Designing an antibody against the HTH domain of YieP

An arginine sits in a short loop between two strands of the target, and both chains of the starting antibody reach toward it, each offering an aspartate. The target is the GntR-type helix-turn-helix (HTH) domain of YieP, an uncharacterized transcriptional regulator from Escherichia coli.

Target sequence: KNLSYVLAEKLAQRILKGEYEPGTILPGEIELGEQFGVSRTAVREAVKTLTAKGMVLPRPRIGTRVMPQ

Starting antibody Fv: VH: EVQLVESGGGLVQPGRSLTLSCGASGFTFSKYDMHWVRQAPGKGLEWVSGIDPSIGFSGYADSVKGRFIISRDNAKNSLYLHMRSLTAEDTALYYCAKDKSIDPFKNEGLDYWGQGTLVTVSS VL: QSVLTQPPSVSAAPGQKVAISCSGSTSNIEDGYVSWYQQFPGTAPKLLLYDDDKRPSGIPDRFSGSKSGTSATLGITGLQTGDEAVYFCSTDLKLSTGSLFGGGTKLTVL

Structure prediction before any mutation:
């Protein structure tokens, strides 16, 4: 499947497993791209998907907050 | 017209605490992320901290993380910076700044700044 | 640490043009969004450009921005003595914490 979909699933699993705790900040766009070997466009699309699912809340300059499930 | 007015700066000894305030008017304060940016005398600008308008989600520069706490009171149109364990490296003019955009996927800069409040950390 | 490099100063005569550079990296300039701020002595910074090349309302079109690779440029044409100020570049990364600022460039209009 496309890389943004795969990344969104992996991040969702980390959130659900508690590897990213609610209230904490996700790694930034560059760090996520490096960790998962994907473009920054793919990271942005993955984060948009998680935002639409209510799993994260991005705020420019502040970070992307992990939401409680 | 948008106005941001900082207060609470002063001379403090290293290791002490200080709380800065920023009063906002001329816009719907509760809709916008707000930030603190500082400028050491004769130096450049450093982003310090920011806070979202609704749930108090906040971020911090590494240089202040664990020592500074940003907060806001939307009912009073006020932004705060609670600074602990101050060092001489924290000496700066502290600006309150408004984020330009409410869209979480746009980066449009900081469109309004206050005049700043001076914090001097010295023995 | 700071990774945005600006020349400490530039100068030009009234009516001329000047370019102020901001050098960084792939991770901050190429992959980020560049803003420029103007600061007169004793005053707060003012947003001059955002999103690489966009002007807020009230900023005349003789101020322009561009970005190529890991470098960004603020262009000012028709220089006026009132343009004498310090100019800071800044970058924002999407989905990242903070803004990064350059050290500032002092423009002198002679």
């Amino acid at each position: 499947k496309n890389l943004s979909y795969v990344l969104a699933e992996k991040l969702a699993q980390r959130i659900l497993k508690g590897e990213y705790e609610p209230g904490t900040i996700l790694p930034g766009e560059i760090e996520l791209g490096e960790q998962f070997g994907v473009s920054r466009t793919a990271v942005r699309e993955a984060v948009k998907t998680l935002t639409a699912k209510g799993m994260v809340l991005p705020r420019p300059r502040i970070g992307t907050r992990v939401m409680p499930q | 017209e948008v106005q941001l007015v900082e207060s609470g700066g002063g001379l403090v000894q290293p290791g002490r605490s200080l709380t800065l305030s920023c009063g906002a008017s001329g816009f719907t304060f509760s809709k916008y992320d707000m930030h603190w940016v500082r400028q050491a005398p004769g130096k450049g600008l450093e982003w310090v901290s920011g806070i979202d308008p609704s749930i108090g989600f906040s971020g911090y520069a590494d240089s202040v993380k664990g020592r500074f706490i940003i907060s806001r009171d939307n009912a009073k149109n006020s932004l705060y910076l609670h600074m602990r364990s101050l060092t001489a490296e924290d000496t700066a003019l502290y600006y309150c700044a408004k984020d330009k955009s409410i869209d979480p996927f746009k980066n449009e800069g900081l469109d309004y700044w206050g005049q700043g409040t001076l914090v001097t950390v010295s023995s | 640490q700071s990774v945005l490099t600006q020349p400490p100063s530039v100068s030009a005569a009234p009516g001329q043009k000047v370019a102020i550079s901001c050098s960084g990296s792939t991770s901050n300039i190429e992959d980020g969004y560049v803003s420029w701020y103007q600061q007169f002595p004793g005053t707060a910074p003012k947003l001059l450009l955002y999103d690489d090349d966009k002007r807020p309302s009230g900023i005349p079109d003789r101020f322009s921005g561009s970005k190529s690779g890991t470098s960004a440029t603020l262009g000012i044409t028709g220089l006026q003595t009132g343009d004498e100020a310090v100019y800071f570049c800044s970058t924002d990364l999407k989905l990242s914490t903070g803004s990064l600022f350059g050290g500032g460039t002092k423009l002198t209009v002679l």

Every structure here is a computer model, and every binding outcome is predicted from those models rather than measured. Numbering runs sequentially along each chain. Antibody residues carry a VH or VL label, and unlabelled residues, such as that arginine, R61, belong to the target.

The first variant changes D to K at VL position 31, in CDR-L1. The aspartate rests against I30 and R40, holding R40 through a salt bridge and a backbone hydrogen bond. The predicted outcome for engagement of the target is a loss. The model cannot place this variant reliably, so its contacts are unknown, and the starting design stays.

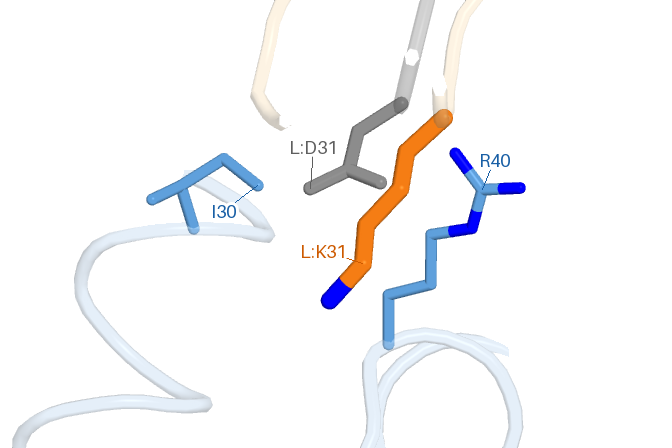
D (gray) to K (orange) at VL position 31, overlaid on the earlier pose, with target residues I30 and R40 in blue. The close-ups each come from a single predicted structure, whose polar contacts are dashed; only those that persist from model to model count as bonds in the text.

Next is S to D at VL position 96, in CDR-L3, where the serine only grazes G28, R61, I62 and G63. With this change, the modelled complex seems more tightly bound. The aspartate settles against G28 and hydrogen bonds to the backbone of E29, which probably outweighs the cost of approaching that residue's negative charge. This becomes the best design so far.

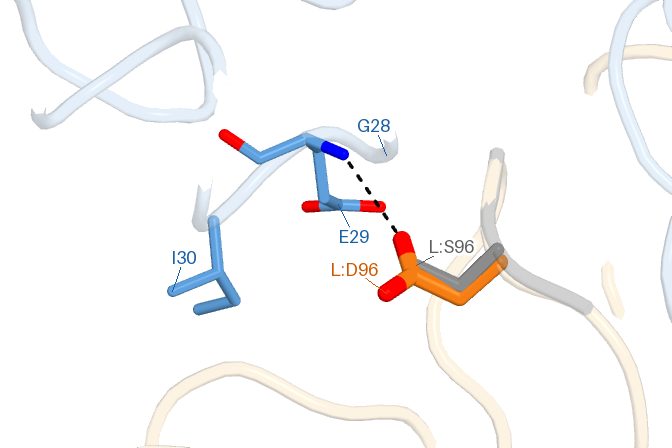
S to D at VL position 96, with target residues G28, E29 and I30.

The next variant pairs D to Q at VH position 99, in CDR-H3, with L to N at VL position 95, in CDR-L3. The aspartate forms a salt bridge with R61, while the leucine lies against E29, R44 and V47 and makes a backbone hydrogen bond to E29. Our calculations indicate that the pair disfavors complex formation, and neither change is kept. The glutamine offers R61 only a hydrogen bond, and the asparagine turns to bond with T64. The missing charge, the missing hydrophobic contact or both could be responsible.

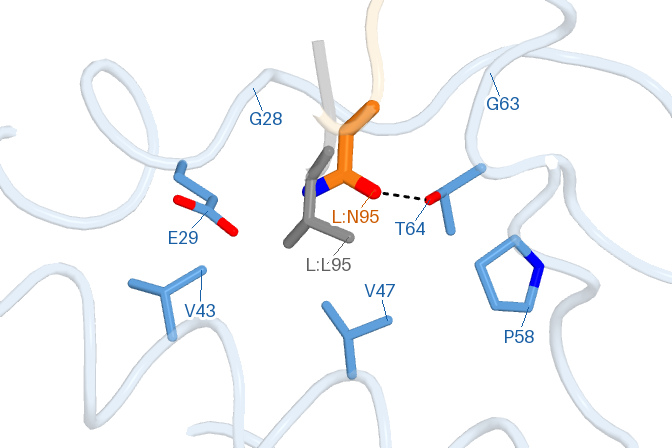
L to N at VL position 95, with target residues including E29, V47 and T64.

In CDR-H3, L to A at VH position 110 shortens a side chain that leans on R61. If this change is made, binding is predicted to be much poorer. No dependable arrangement of the complex emerges. The leucine may help wall in the arginine or support its own loop in this design, and it stays.

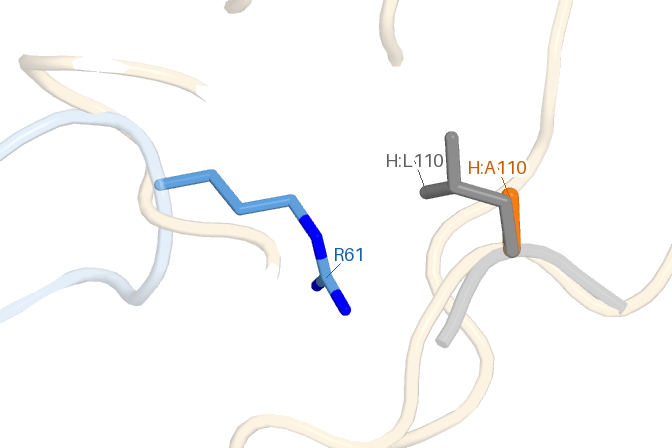
L to A at VH position 110, overlaid on the earlier pose beside target R61.

Another variant combines G to D at VH position 109, in CDR-H3, with D to Y at VL position 92, in CDR-L3. The glycine hardly reaches R61, whereas the VL aspartate lies against it and forms a salt bridge. For this variant, the predicted affinity improves greatly.

The salt bridge now comes from VH D109, and VL Y92 rests against the arginine. CDR-H3 also adjusts: VH I102 and VH E108 gain backbone hydrogen bonds to R59 and R61 respectively, VH P104 meets P60, and VH L110 loses contact with R61. An arginine's flat, charged tip suits both acidic and aromatic neighbors, which may explain the gain, though this variant alone cannot divide the credit. Both changes carry forward.

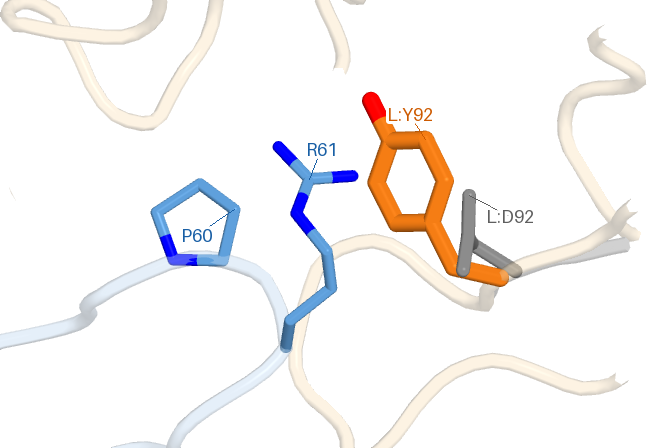
D to Y at VL position 92, with target residues P60 and R61.

In CDR-L1, Y to F at VL position 33 removes the hydroxyl from a tyrosine that just brushes R44. The predicted outcome is essentially no change in engagement. The phenylalanine sits more fully against R44, apparently without net benefit, so the tyrosine remains.

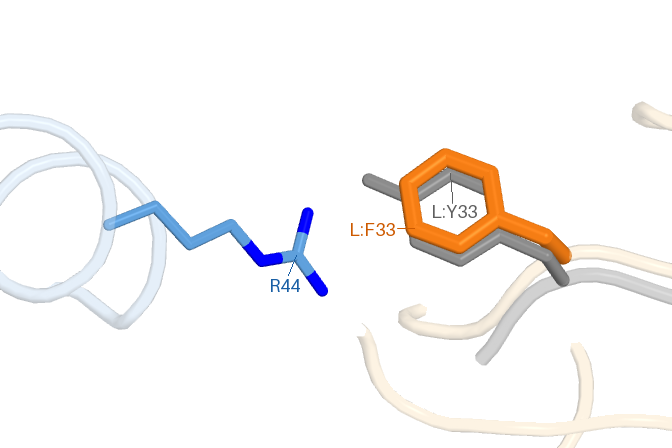
Y to F at VL position 33, with target R44.

The next change is L to F at VL position 93, a CDR-L3 residue in contact with I30. With it, the modelled complex seems far more loosely bound. The ring touches both I30 and E29, so the contacts alone do not explain the drop. Its bulk may strain the loop, and the leucine is retained.

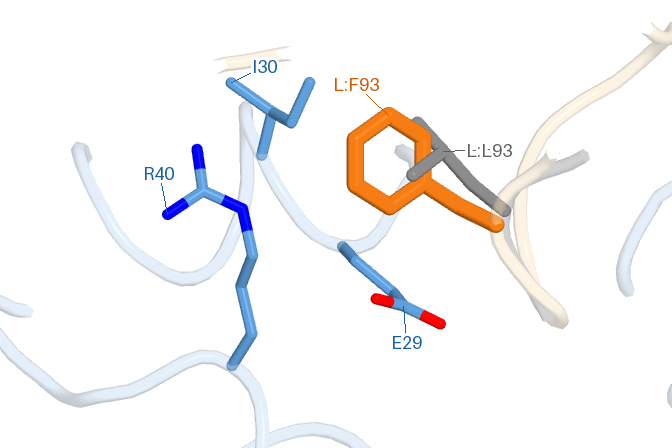
L to F at VL position 93, with target residues E29, I30 and R40.

Two CDR-H3 changes come together: D to E at VH position 99 and F to G at VH position 105. The aspartate pairs with the charge of R61, and the phenylalanine covers K48, T51 and P58. The calculations indicate that this combination disfavors complex formation, and it is dropped. Glutamate preserves the salt bridge, but glycine makes no lasting contact, and nearby VH I102 and VH P104 lose their hold on the target. Removing the ring is a plausible cause, although the longer acid could contribute.

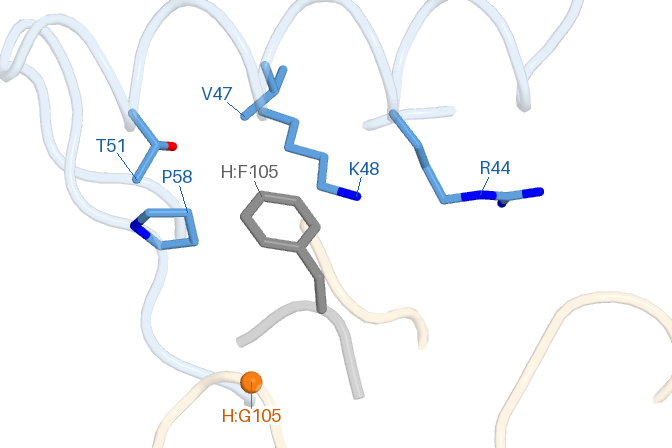
F to G at VH position 105, with target residues including K48, T51 and P58.

In CDR-H2, F to T at VH position 57 replaces a ring that spreads across I25, R59 and the strand from I62 to R65. With threonine there, binding is expected to be much poorer. The model finds no convincing placement, probably because a small polar side chain cannot cover that broad surface. The phenylalanine stays.

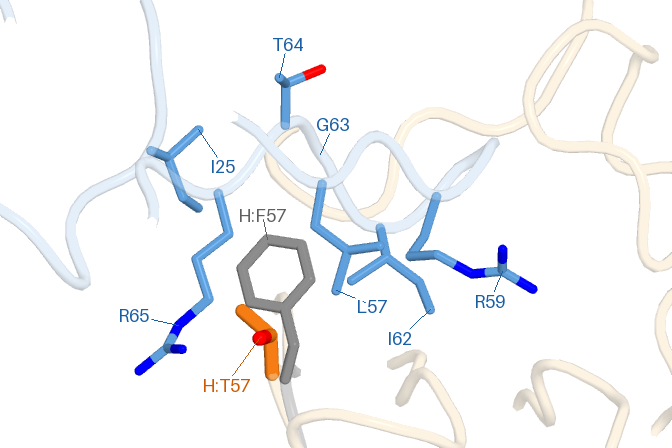
F to T at VH position 57, overlaid on the earlier pose, with target residues including I25, R59, I62 and R65.

The following variant joins D to F at VH position 52, in CDR-H2, with L to P at VL position 93. The aspartate lies against R59 and the leucine against I30. Here the predicted affinity declines sharply, with no trustworthy structure to inspect. A bulky ring could crowd R59, and proline could distort CDR-L3, but the two effects cannot be separated. Neither change is kept.

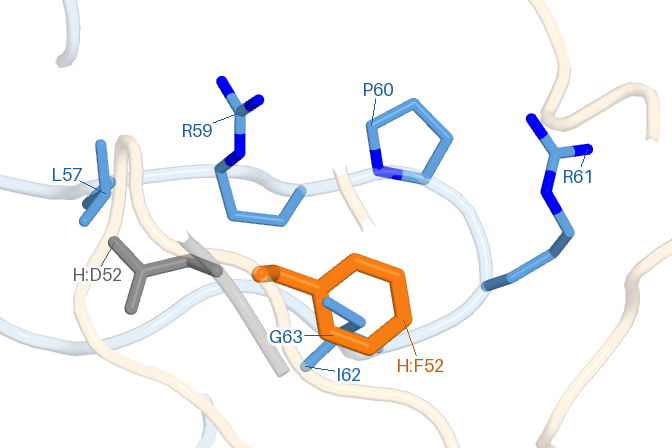
D to F at VH position 52, overlaid on the earlier pose, with target residues including L57, R59 and I62.

Now D to K at VL position 31 is applied to the best design so far. In this setting the aspartate touches R40, forms a salt bridge with it, and makes a backbone hydrogen bond to R44. The predicted result for engagement is an improvement, and the lysine carries forward.

It lies along I30 and R40, with a backbone hydrogen bond to R40. Contacts shift elsewhere too: VH F57 gains L57, VH S101 replaces VH P104 against P60, and VH F105 trades T51 for V47. Charge alone cannot explain why the same change hurts the starting design and helps here. Perhaps the intervening changes seat the antibody differently enough to accommodate lysine.

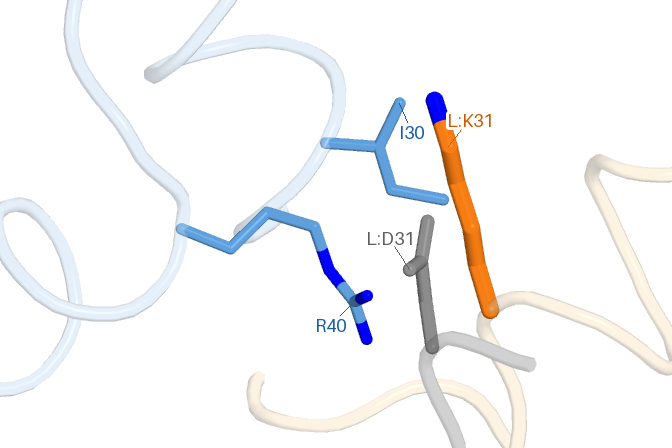
D to K at VL position 31, with target residues I30 and R40.

Back in CDR-H3, E to G at VH position 108 alters a residue that makes a backbone hydrogen bond to R61. With glycine, the complex is predicted to be much more loosely bound, and its geometry is uncertain. Glycine can still form backbone bonds, so added loop flexibility is a possible cause. The glutamate remains.

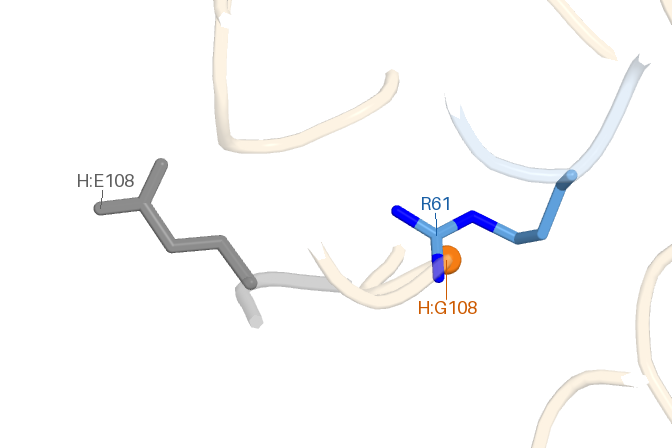
E to G at VH position 108, overlaid on the earlier pose beside target R61.

In CDR-H2, S to A at VH position 58 changes a residue at the fringe of I25 and I62. Our calculations indicate that this is about neutral toward complex formation. Alanine makes the same faint contacts, suggesting that the hydroxyl matters little. The best design so far keeps its serine.

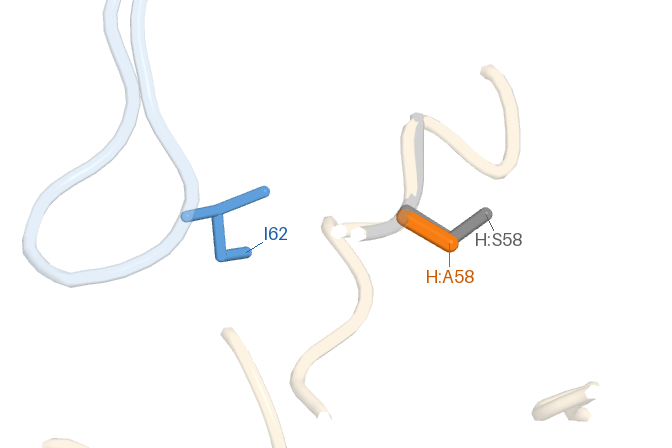
S to A at VH position 58, with target I62.

Changing D to G at VH position 109 restores the starting residue where aspartate forms a salt bridge with R61. If this is done, predicted binding is far poorer, and the model settles on no clear complex. The starting design tolerates glycine here, but it also has an acid at VL position 92. With tyrosine there, R61 seems to depend on VH D109, which stays.

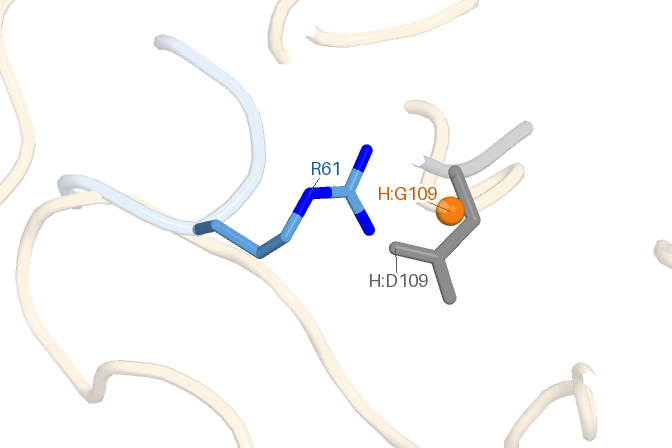
D to G at VH position 109, overlaid on the earlier pose beside target R61.

Changing Y to D at VL position 92 restores the starting residue where tyrosine rests on R61. For this variant, the computed affinity declines. The aspartate regains its salt bridge, but VH F57 slips from L57, VH S101 from P60 and VL K94 from E29. With VH D99 and VH D109 already supplying charge, a ring appears more useful than another acid. The tyrosine stays, and the two reversals together suggest that both halves of the earlier pair contribute.

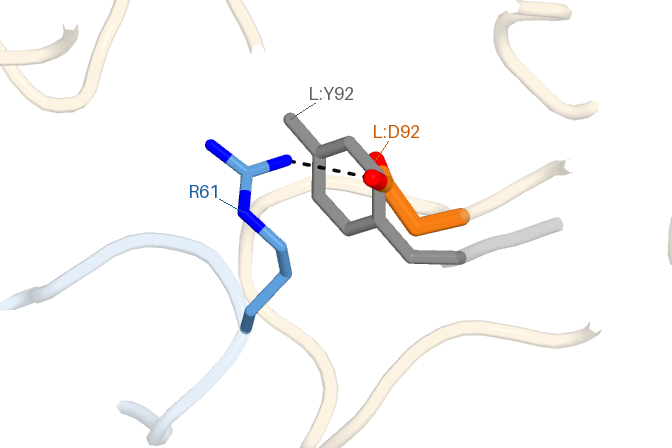
Y to D at VL position 92, with target R61.

The best design overall carries G to D at VH position 109, D to K at VL position 31, D to Y at VL position 92 and S to D at VL position 96. It is predicted to bind far better than the start, and its interface is modelled with confidence.

Final sequence: VH: EVQLVESGGGLVQPGRSLTLSCGASGFTFSKYDMHWVRQAPGKGLEWVSGIDPSIGFSGYADSVKGRFIISRDNAKNSLYLHMRSLTAEDTALYYCAKDKSIDPFKNEDLDYWGQGTLVTVSS VL: QSVLTQPPSVSAAPGQKVAISCSGSTSNIEKGYVSWYQQFPGTAPKLLLYDDDKRPSGIPDRFSGSKSGTSATLGITGLQTGDEAVYFCSTYLKLDTGSLFGGGTKLTVL

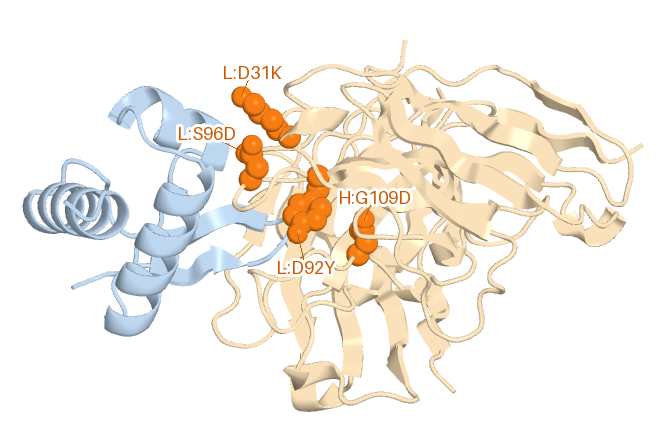
The whole final complex, with the target in pale blue, the antibody in pale orange and the side chains that differ from the start as orange spheres.

The predictions favor a binder that surrounds R61 with mixed chemistry: acids at VH positions 99 and 109, an aromatic ring at VL position 92, and backbone hydrogen bonds from both CDR3 loops. They also favor a broad ring at VH position 57 over the target's strands and an aspartate at VL position 96 near the backbone of E29. Hydrophobic side chains at VH position 105 and VL position 95 probably help around V47, though both are tested only in paired changes. Beside I30, leucine is preferred at VL position 93, while lysine at VL position 31 is favored only in the design carrying the other retained changes.

The predictions argue against glycine at VH position 108, against leaving both VH position 109 and VL position 92 without an acid, and against extra bulk at VL position 93. They also disfavor shrinking VH F57, or VH L110 while it touches R61. Although this site is rich in arginine, the models reward well-placed acids backed by close packing more than an acid at every opportunity.